Design review of a minibinder against a Myxococcota STAS domain-containing protein

The target is a STAS domain-containing protein from Myxococcota, possibly a single domain of it, with the sequence: MSTKYSVNVDIGKRTVFVRMKGVFNDIDMRKWSEIYRQATSPLAGKKHMIIADMRGMKASHPSVAEIMGAEIGYARRHGVVLCAHISDDTVQRLQAARVCRQNSTGDDVTVDVVSLEEALKVVTEASHLLDDTTPLKSIRMPLAK

The starting binder is: SNEEELRRLLAEIGSPEKARELLRQYREVIEAFEDGIITEAEMQEFIDEIIEAAREYIEARRR

Every structure and binding outcome here is a computed prediction, and nothing has been measured.

Round 1 logs A32F in the binder's second helix, with E42N and E45A in its third. Predicted affinity for the target worsens. Neither the starting design nor this variant has a reliable pose, so contacts cannot explain the decline. The starting design remains the parent sequence, the best design so far and the basis for the next replacements.

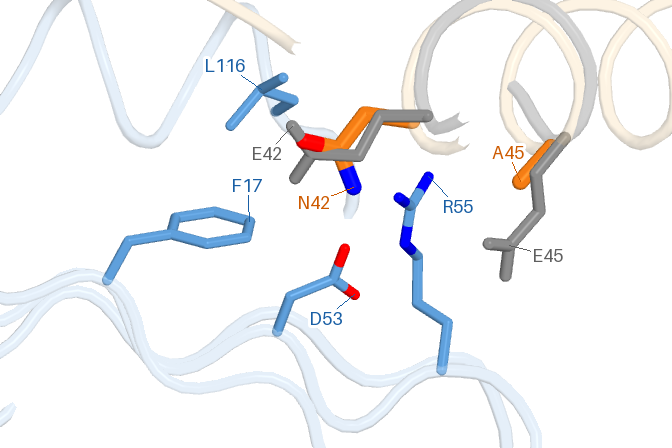
E42N and E45A near target F17, D53, R55 and L116, with the old binder overlaid on the new pose, old side chains in gray, new ones in orange and target residues in blue. Throughout, dashed lines are the polar contacts of just the one model drawn; the text follows the consensus of the predictions, so the two can differ.

In round 2, predicted binding after R24A in the second helix, E42L and E45Q deteriorates. All three replacements remove a charge, but again the binder cannot be placed with confidence, and the cause stays unknown. None is kept.

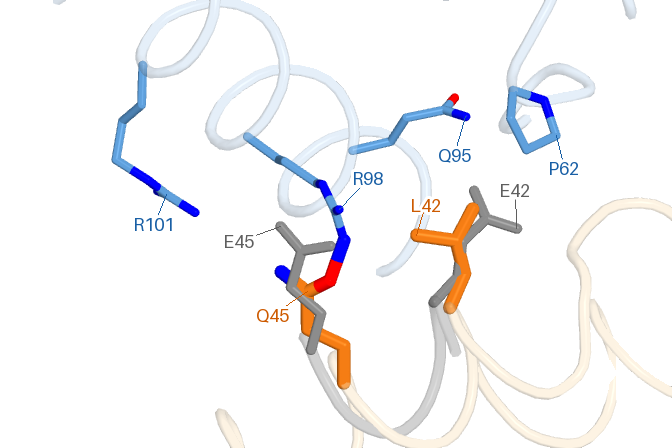
E42L and E45Q with target P62, Q95, R98 and R101.

Round 3 makes F46L in the third helix, and its predicted effect on binding, judged against the parent sequence, is a large improvement. A well-defined pose appears, with L46 resting against target L94, Q95 and R98. Leucine is hydrophobic but smaller and more flexible than phenylalanine, so it probably fits this helical surface where a rigid ring does not. This variant becomes the parent sequence.

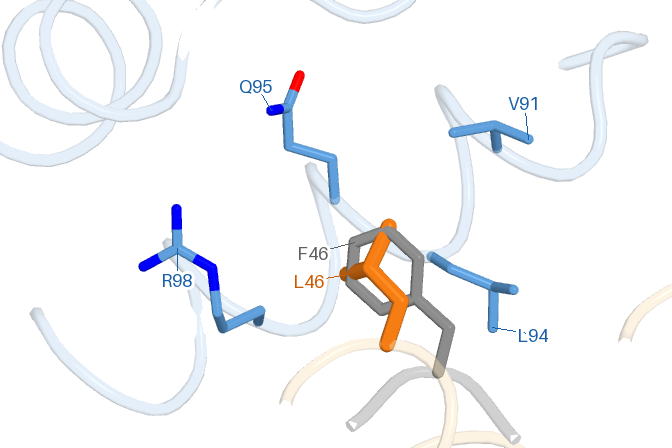
F46L with target V91, L94, Q95 and R98.

With V29Y, I38L and E42I in place in round 4, the binder is predicted to bind much worse. In the parent sequence, V29 of the second helix grazes target V91 and L94, and loop residue I38 grazes A59, S60 and Q95. Binder E42 lies against P62 and R98, hydrogen bonds to Q95 and forms a salt bridge with R98. The variant has no dependable pose. Crowding by tyrosine or loss of the polar bonds could be responsible.

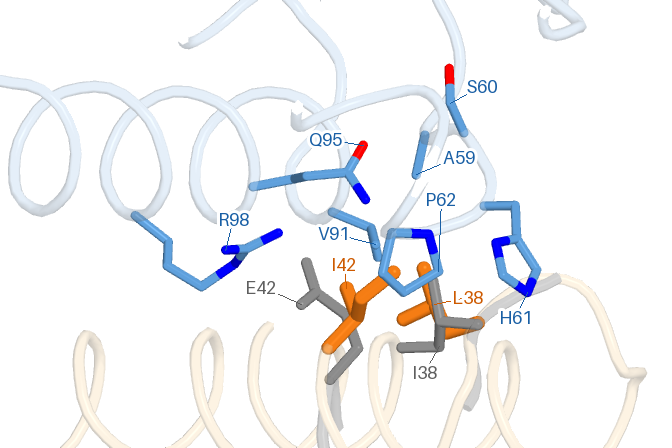
E42I and I38L overlaid on the earlier design's pose, with target A59, S60, H61, P62, V91, Q95 and R98.

Round 5 logs E28Q, E42N and E45L. Predicted affinity falls sharply. Binder E28, in the second helix, had packed against and hydrogen bonded to target T90, while E45 had leaned on R98 and hydrogen bonded to Q102. The pose is now uncertain. Stripping acids from a face that meets arginines may weaken the attraction, though no single replacement can be blamed.

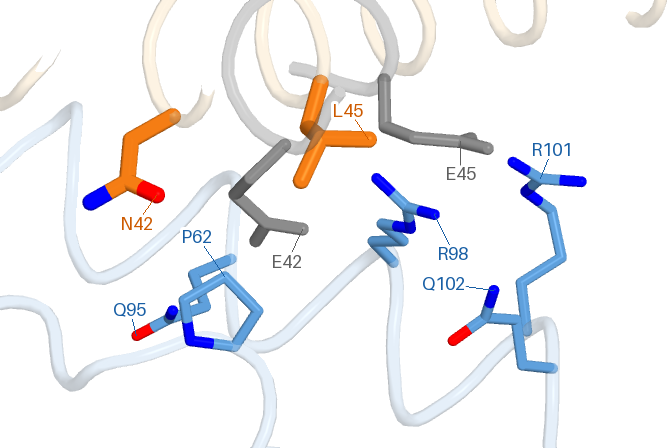
E42N and E45L with target P62, Q95, R98, R101 and Q102.

In round 6, modelled binding after E42Y, L46Y and E49D deteriorates greatly. No reliable pose survives. The replacements remove the acid at 42, shorten the third-helix acid that paired with target R101, and return a ring to position 46. That ring is a reasonable suspect, given the result with phenylalanine, but it is not tested alone.

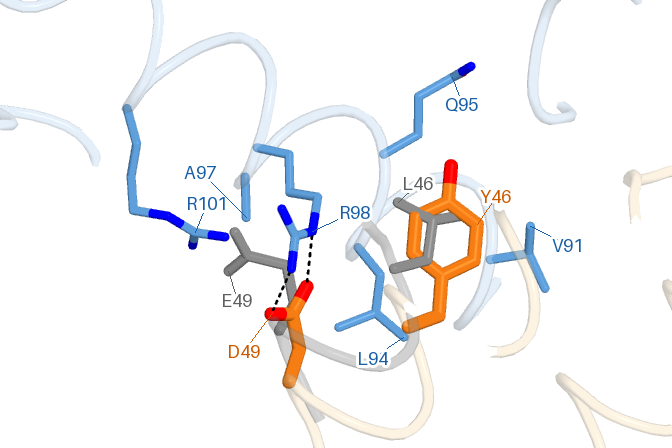
L46Y and E49D with target V91, L94, Q95, A97, R98 and R101.

Round 7 tries E42V alone, and the predicted effect is a large reduction in binding. V42 sits against target H61 and P62 but cannot make glutamate's bonds to Q95 and R98. Elsewhere, binder Q25 loses its hydrogen bond to R93, A32 leaves V91 and T39 leaves P62, while binder R24 comes close to the like-charged R93. In this parent sequence, a short, branched side chain seems unable to hold the surrounding interface in place. E42 stays.

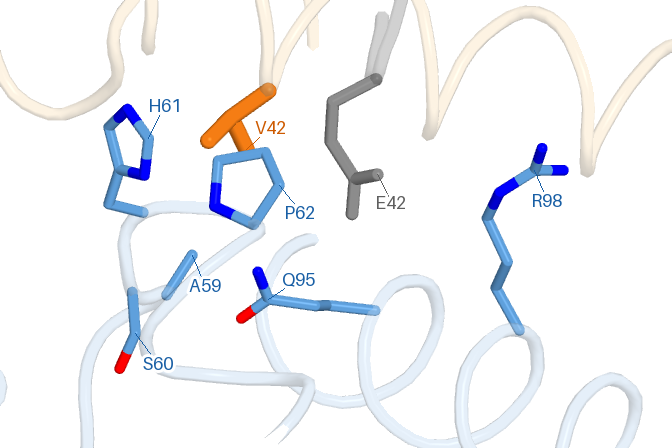
E42V with target A59, S60, H61, P62, Q95 and R98.

With V29I, I37M and E45D in round 8, the binder is expected to bind far worse. V29 had only a light contact with the target, as had loop residue I37, beside A59, S60 and H61. The shorter acid at 45 might not reach Q102, but the variant cannot be placed reliably, so the cause is unresolved.

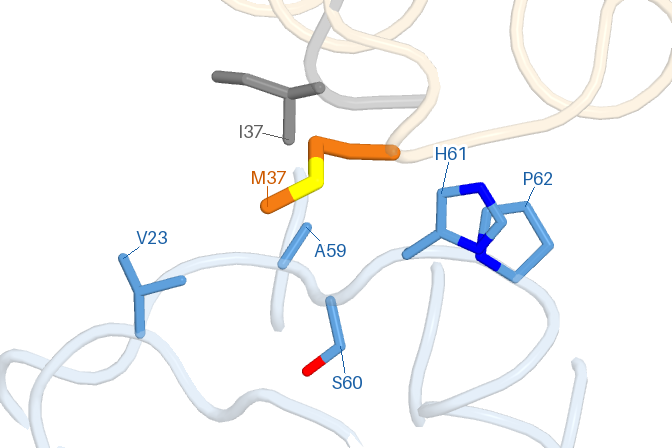
I37M with target V23, A59, S60, H61 and P62.

Round 9 logs Q25E in the second helix, with E42L and E52D in the third. Predicted affinity improves. Binder E25 keeps the packing against target T90 and turns a hydrogen bond with R93 into a salt bridge. D52 pairs with R98 and R101 and rests on R101, where E52 had no lasting contact. L42 gives up glutamate's bonds and only brushes S60 and Q95.

The pose shifts, giving binder E49 a salt bridge to R98 as A32, T39 and E45 lose packing against V91, P62 and R98 respectively. The new charge pairs plausibly outweigh these losses, and the acid at 42 is evidently dispensable in this setting. All three replacements enter the parent sequence.

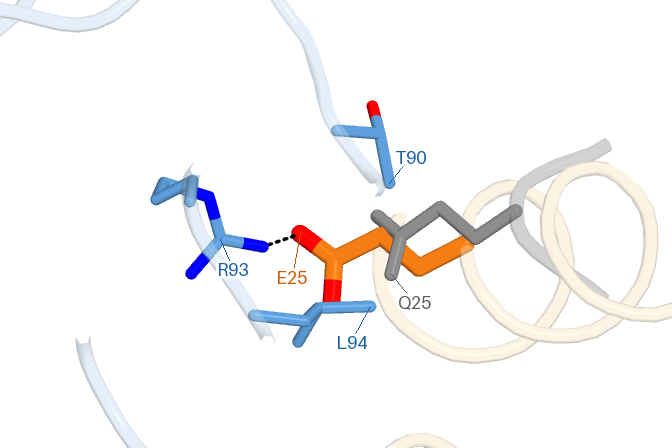
Q25E with target T90, R93 and L94.

In round 10, predicted binding after A41Q remains comparable. Neither side chain at this third-helix position makes a persistent contact with the target, which probably explains the tolerance. A41 is retained.

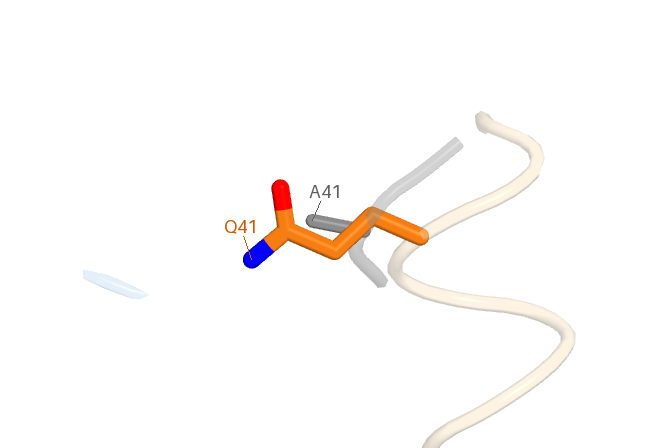
A41Q, with no target residue near enough to be drawn.

Round 11 combines A32M, D48R and E49Q, and the computed effect is a large reduction in binding. In the parent sequence, A32 just reaches target V91, third-helix D48 has a backbone hydrogen bond with R98, and E49 packs against A97 and R98 while pairing with R98 and R101. The variant loses its defined pose. Neutralizing one acid and reversing another beside these arginines is a likely cause, although methionine may contribute.

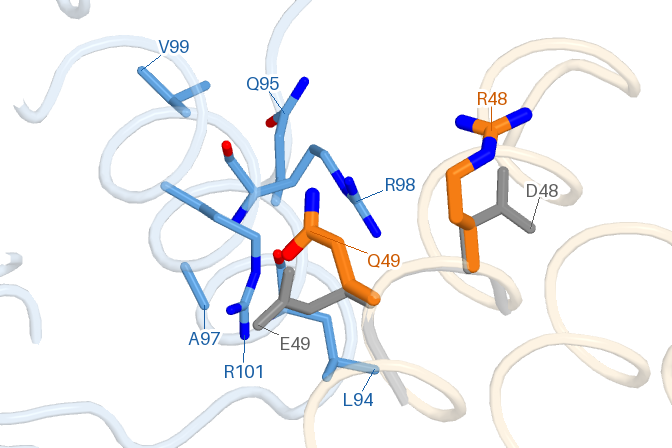
E49Q and D48R overlaid on the earlier design's pose, with target L94, Q95, A97, R98, V99 and R101.

With E45Q, D48R and D52T in round 12, the binder is predicted to bind much worse. Q45 packs against target R98 in place of a backbone hydrogen bond, and R48 makes no steady contact. T52 still touches R101 but cannot form aspartate's salt bridges, and binder E49 loses its bridge to R98 too. The third helix has probably become too positive for this patch. The parent sequence is unchanged.

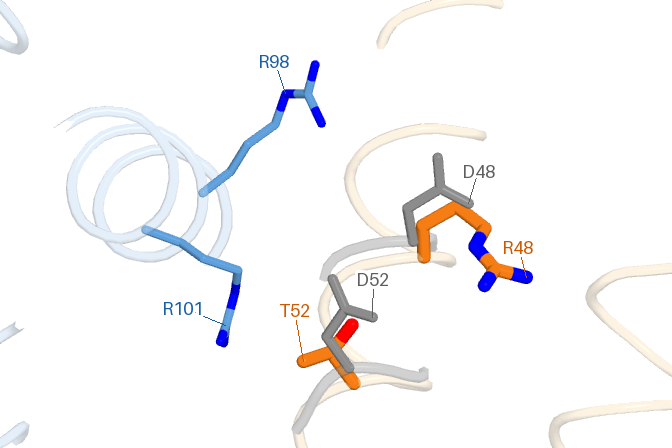
D52T and D48R with target R98 and R101.

Round 13 logs E28D, A32V and D48E. Predicted affinity drops steeply. Charge is conserved, yet no trustworthy pose remains. Aspartate may be too short to reach target T90, valine may crowd V91, or the longer acid may disturb the contact with R98. The round cannot separate these possibilities.

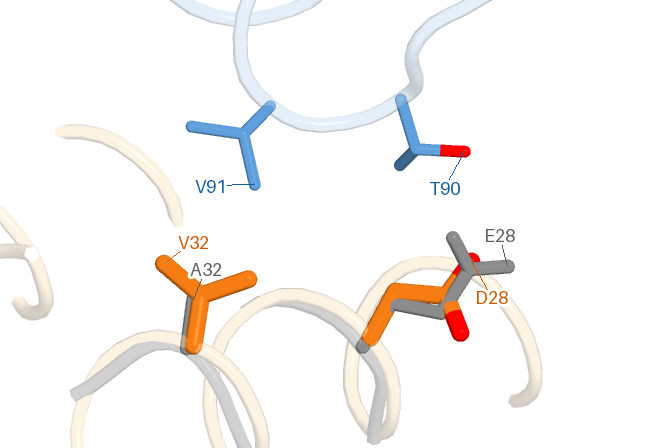
E28D and A32V overlaid on the earlier design's pose, with target T90 and V91.

In round 14, predicted binding after T39I, E45Q and E49D improves. In the loop, T39 had no lasting contact, whereas I39 settles against target H61 and P62, whose rings suit a hydrophobic neighbor. Q45 keeps the backbone hydrogen bond with R98 and adds packing against it. D49 no longer packs against A97 but still pairs with R98 and R101.

The pose shifts again, bringing binder I38 onto V91 and L42 onto Q95, while D52 lets go of both arginines. Broader nonpolar contact appears to compensate. All three replacements are carried forward. E45Q and E49D each appeared earlier in unsuccessful combinations, which shows how little a combined result says about each member.

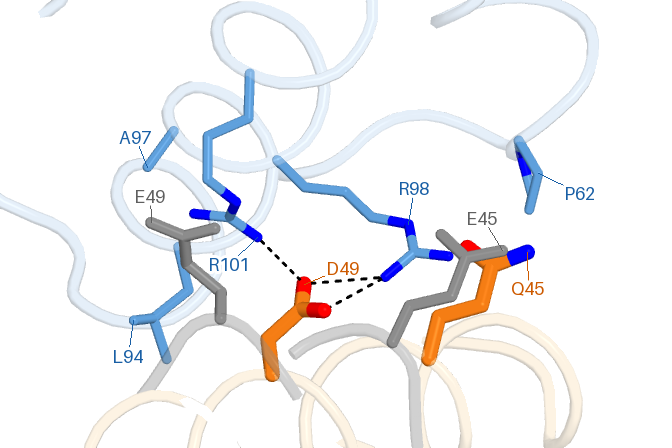
E49D and E45Q with target P62, L94, A97, R98 and R101.

Round 15 makes E28A, D52E and E56A, and the predicted effect on binding is neutral. A28 still touches target T90 without the hydrogen bond, suggesting that this bond matters little here. Third-helix positions 52 and 56 have no stable target contact before or after. The replacements are not adopted.

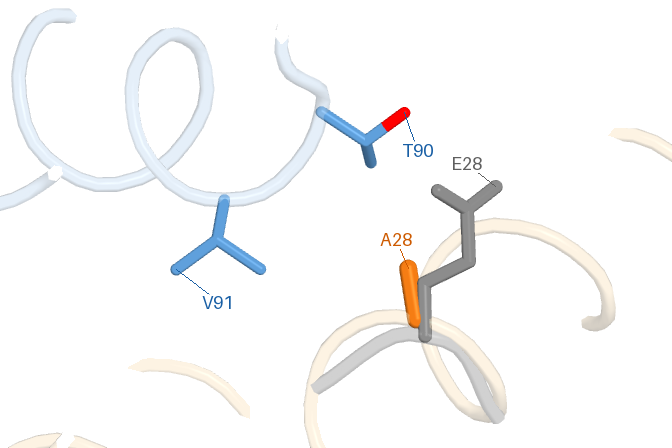
E28A with target T90 and V91.

With E28D, L42K and D49R in round 16, the binder is expected to bind far worse. L42 had packed against target P62 and Q95, and D49 had paired with R98 and R101. The pose becomes unreliable, plausibly because the new positive charges repel the arginines. E28D may contribute, but reach alone is a weak explanation, since the smaller alanine was tolerated.

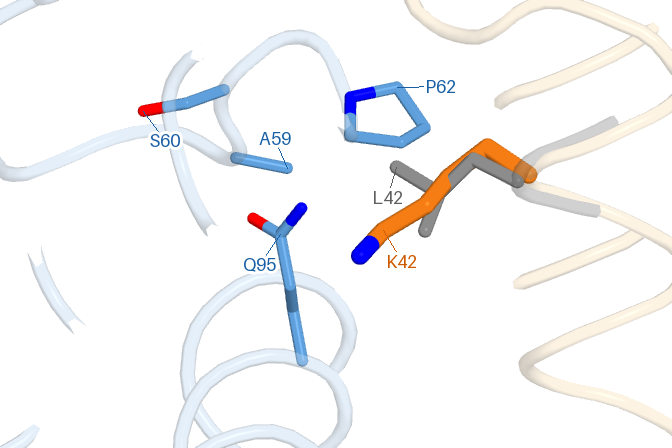
L42K overlaid on the earlier design's pose, with target A59, S60, P62 and Q95.

Round 17 logs I39T, Q45E and D52E. Predicted affinity worsens greatly. T39 loses isoleucine's contact with target H61 and P62. E45 keeps its contacts with R98 and even adds a salt bridge, but binder L46 loses its packing against Q95, and D49 its packing against R98. Position 52 remains out of contact, and D52E was part of a neutral round, so suspicion falls on the reversions at 39 and 45. The added charge pair apparently does not repay the lost packing, and the parent sequence stands.

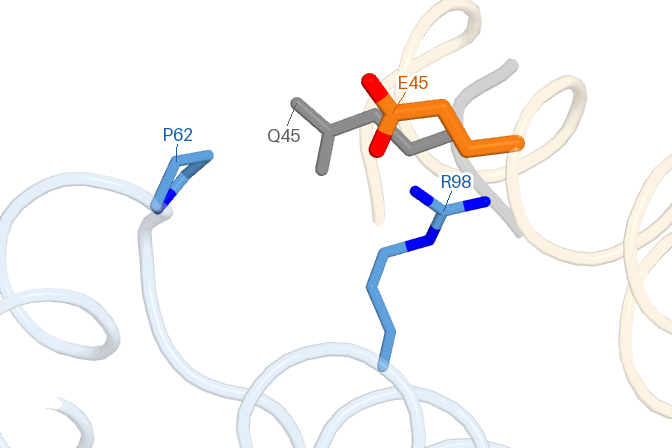
Q45E with target P62 and R98.

In round 18, modelled binding after I13V remains comparable. This first-helix position has no sustained target contact with either side chain, consistent with the lack of effect. I13 is kept.

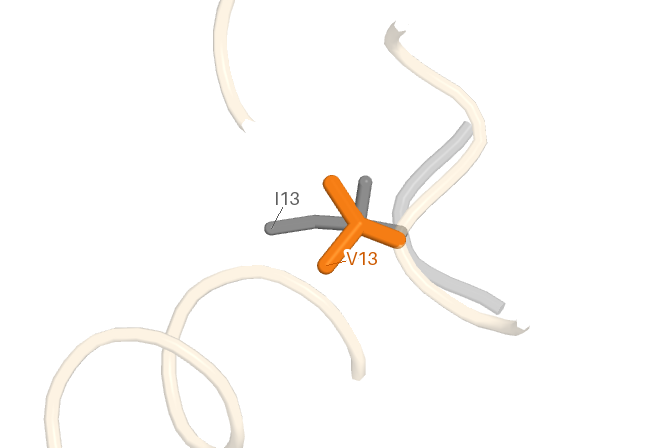
I13V, with no target residue near enough to be drawn.

The best design overall comes from round 14 and carries Q25E, T39I, E42L, E45Q, F46L, E49D and E52D. It has a confidently modelled interface and is predicted to bind far better than the starting design. Its sequence is: SNEEELRRLLAEIGSPEKARELLREYREVIEAFEDGIIIEALMQQLIDDIIDAAREYIEARRR

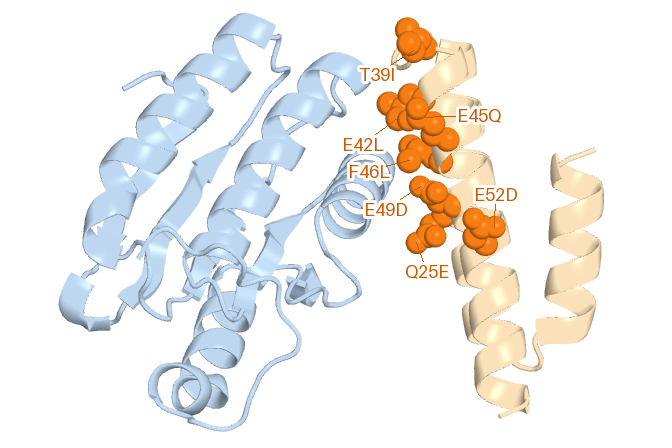
The final complex, with the target in pale blue, the binder in pale orange and side chains that differ from the start as orange spheres.

For this target, the predictions favor a band of aliphatic side chains flanked by acids. The clearest preference is leucine at binder position 46, against target L94 and Q95, the only gain traced to a single replacement. The band continues with L42 against P62 and Q95, I39 against H61 and P62, and I38 against V91. On one side, binder E25 pairs with target R93 and packs against T90 and L94, while E28 also meets T90, though alanine appears to serve there. On the other, an acid at 49 pairs with R98 and R101, and Q45 rests against R98. Support for these choices comes from combined replacements and modelled contacts. Positions 13, 41, 52 and 56 tolerate the changes tried while they are out of contact.

The predictions argue against aromatic rings at 46, valine at 42 and positive charges at 42, 48 or 49, facing the target's arginines. Larger residues at 29 and 32 and aspartate at 28 also call for caution, although they appear only in combinations. Acids are favored where they meet an arginine without costing nearby packing, so an extra salt bridge is not enough reason to accept a replacement.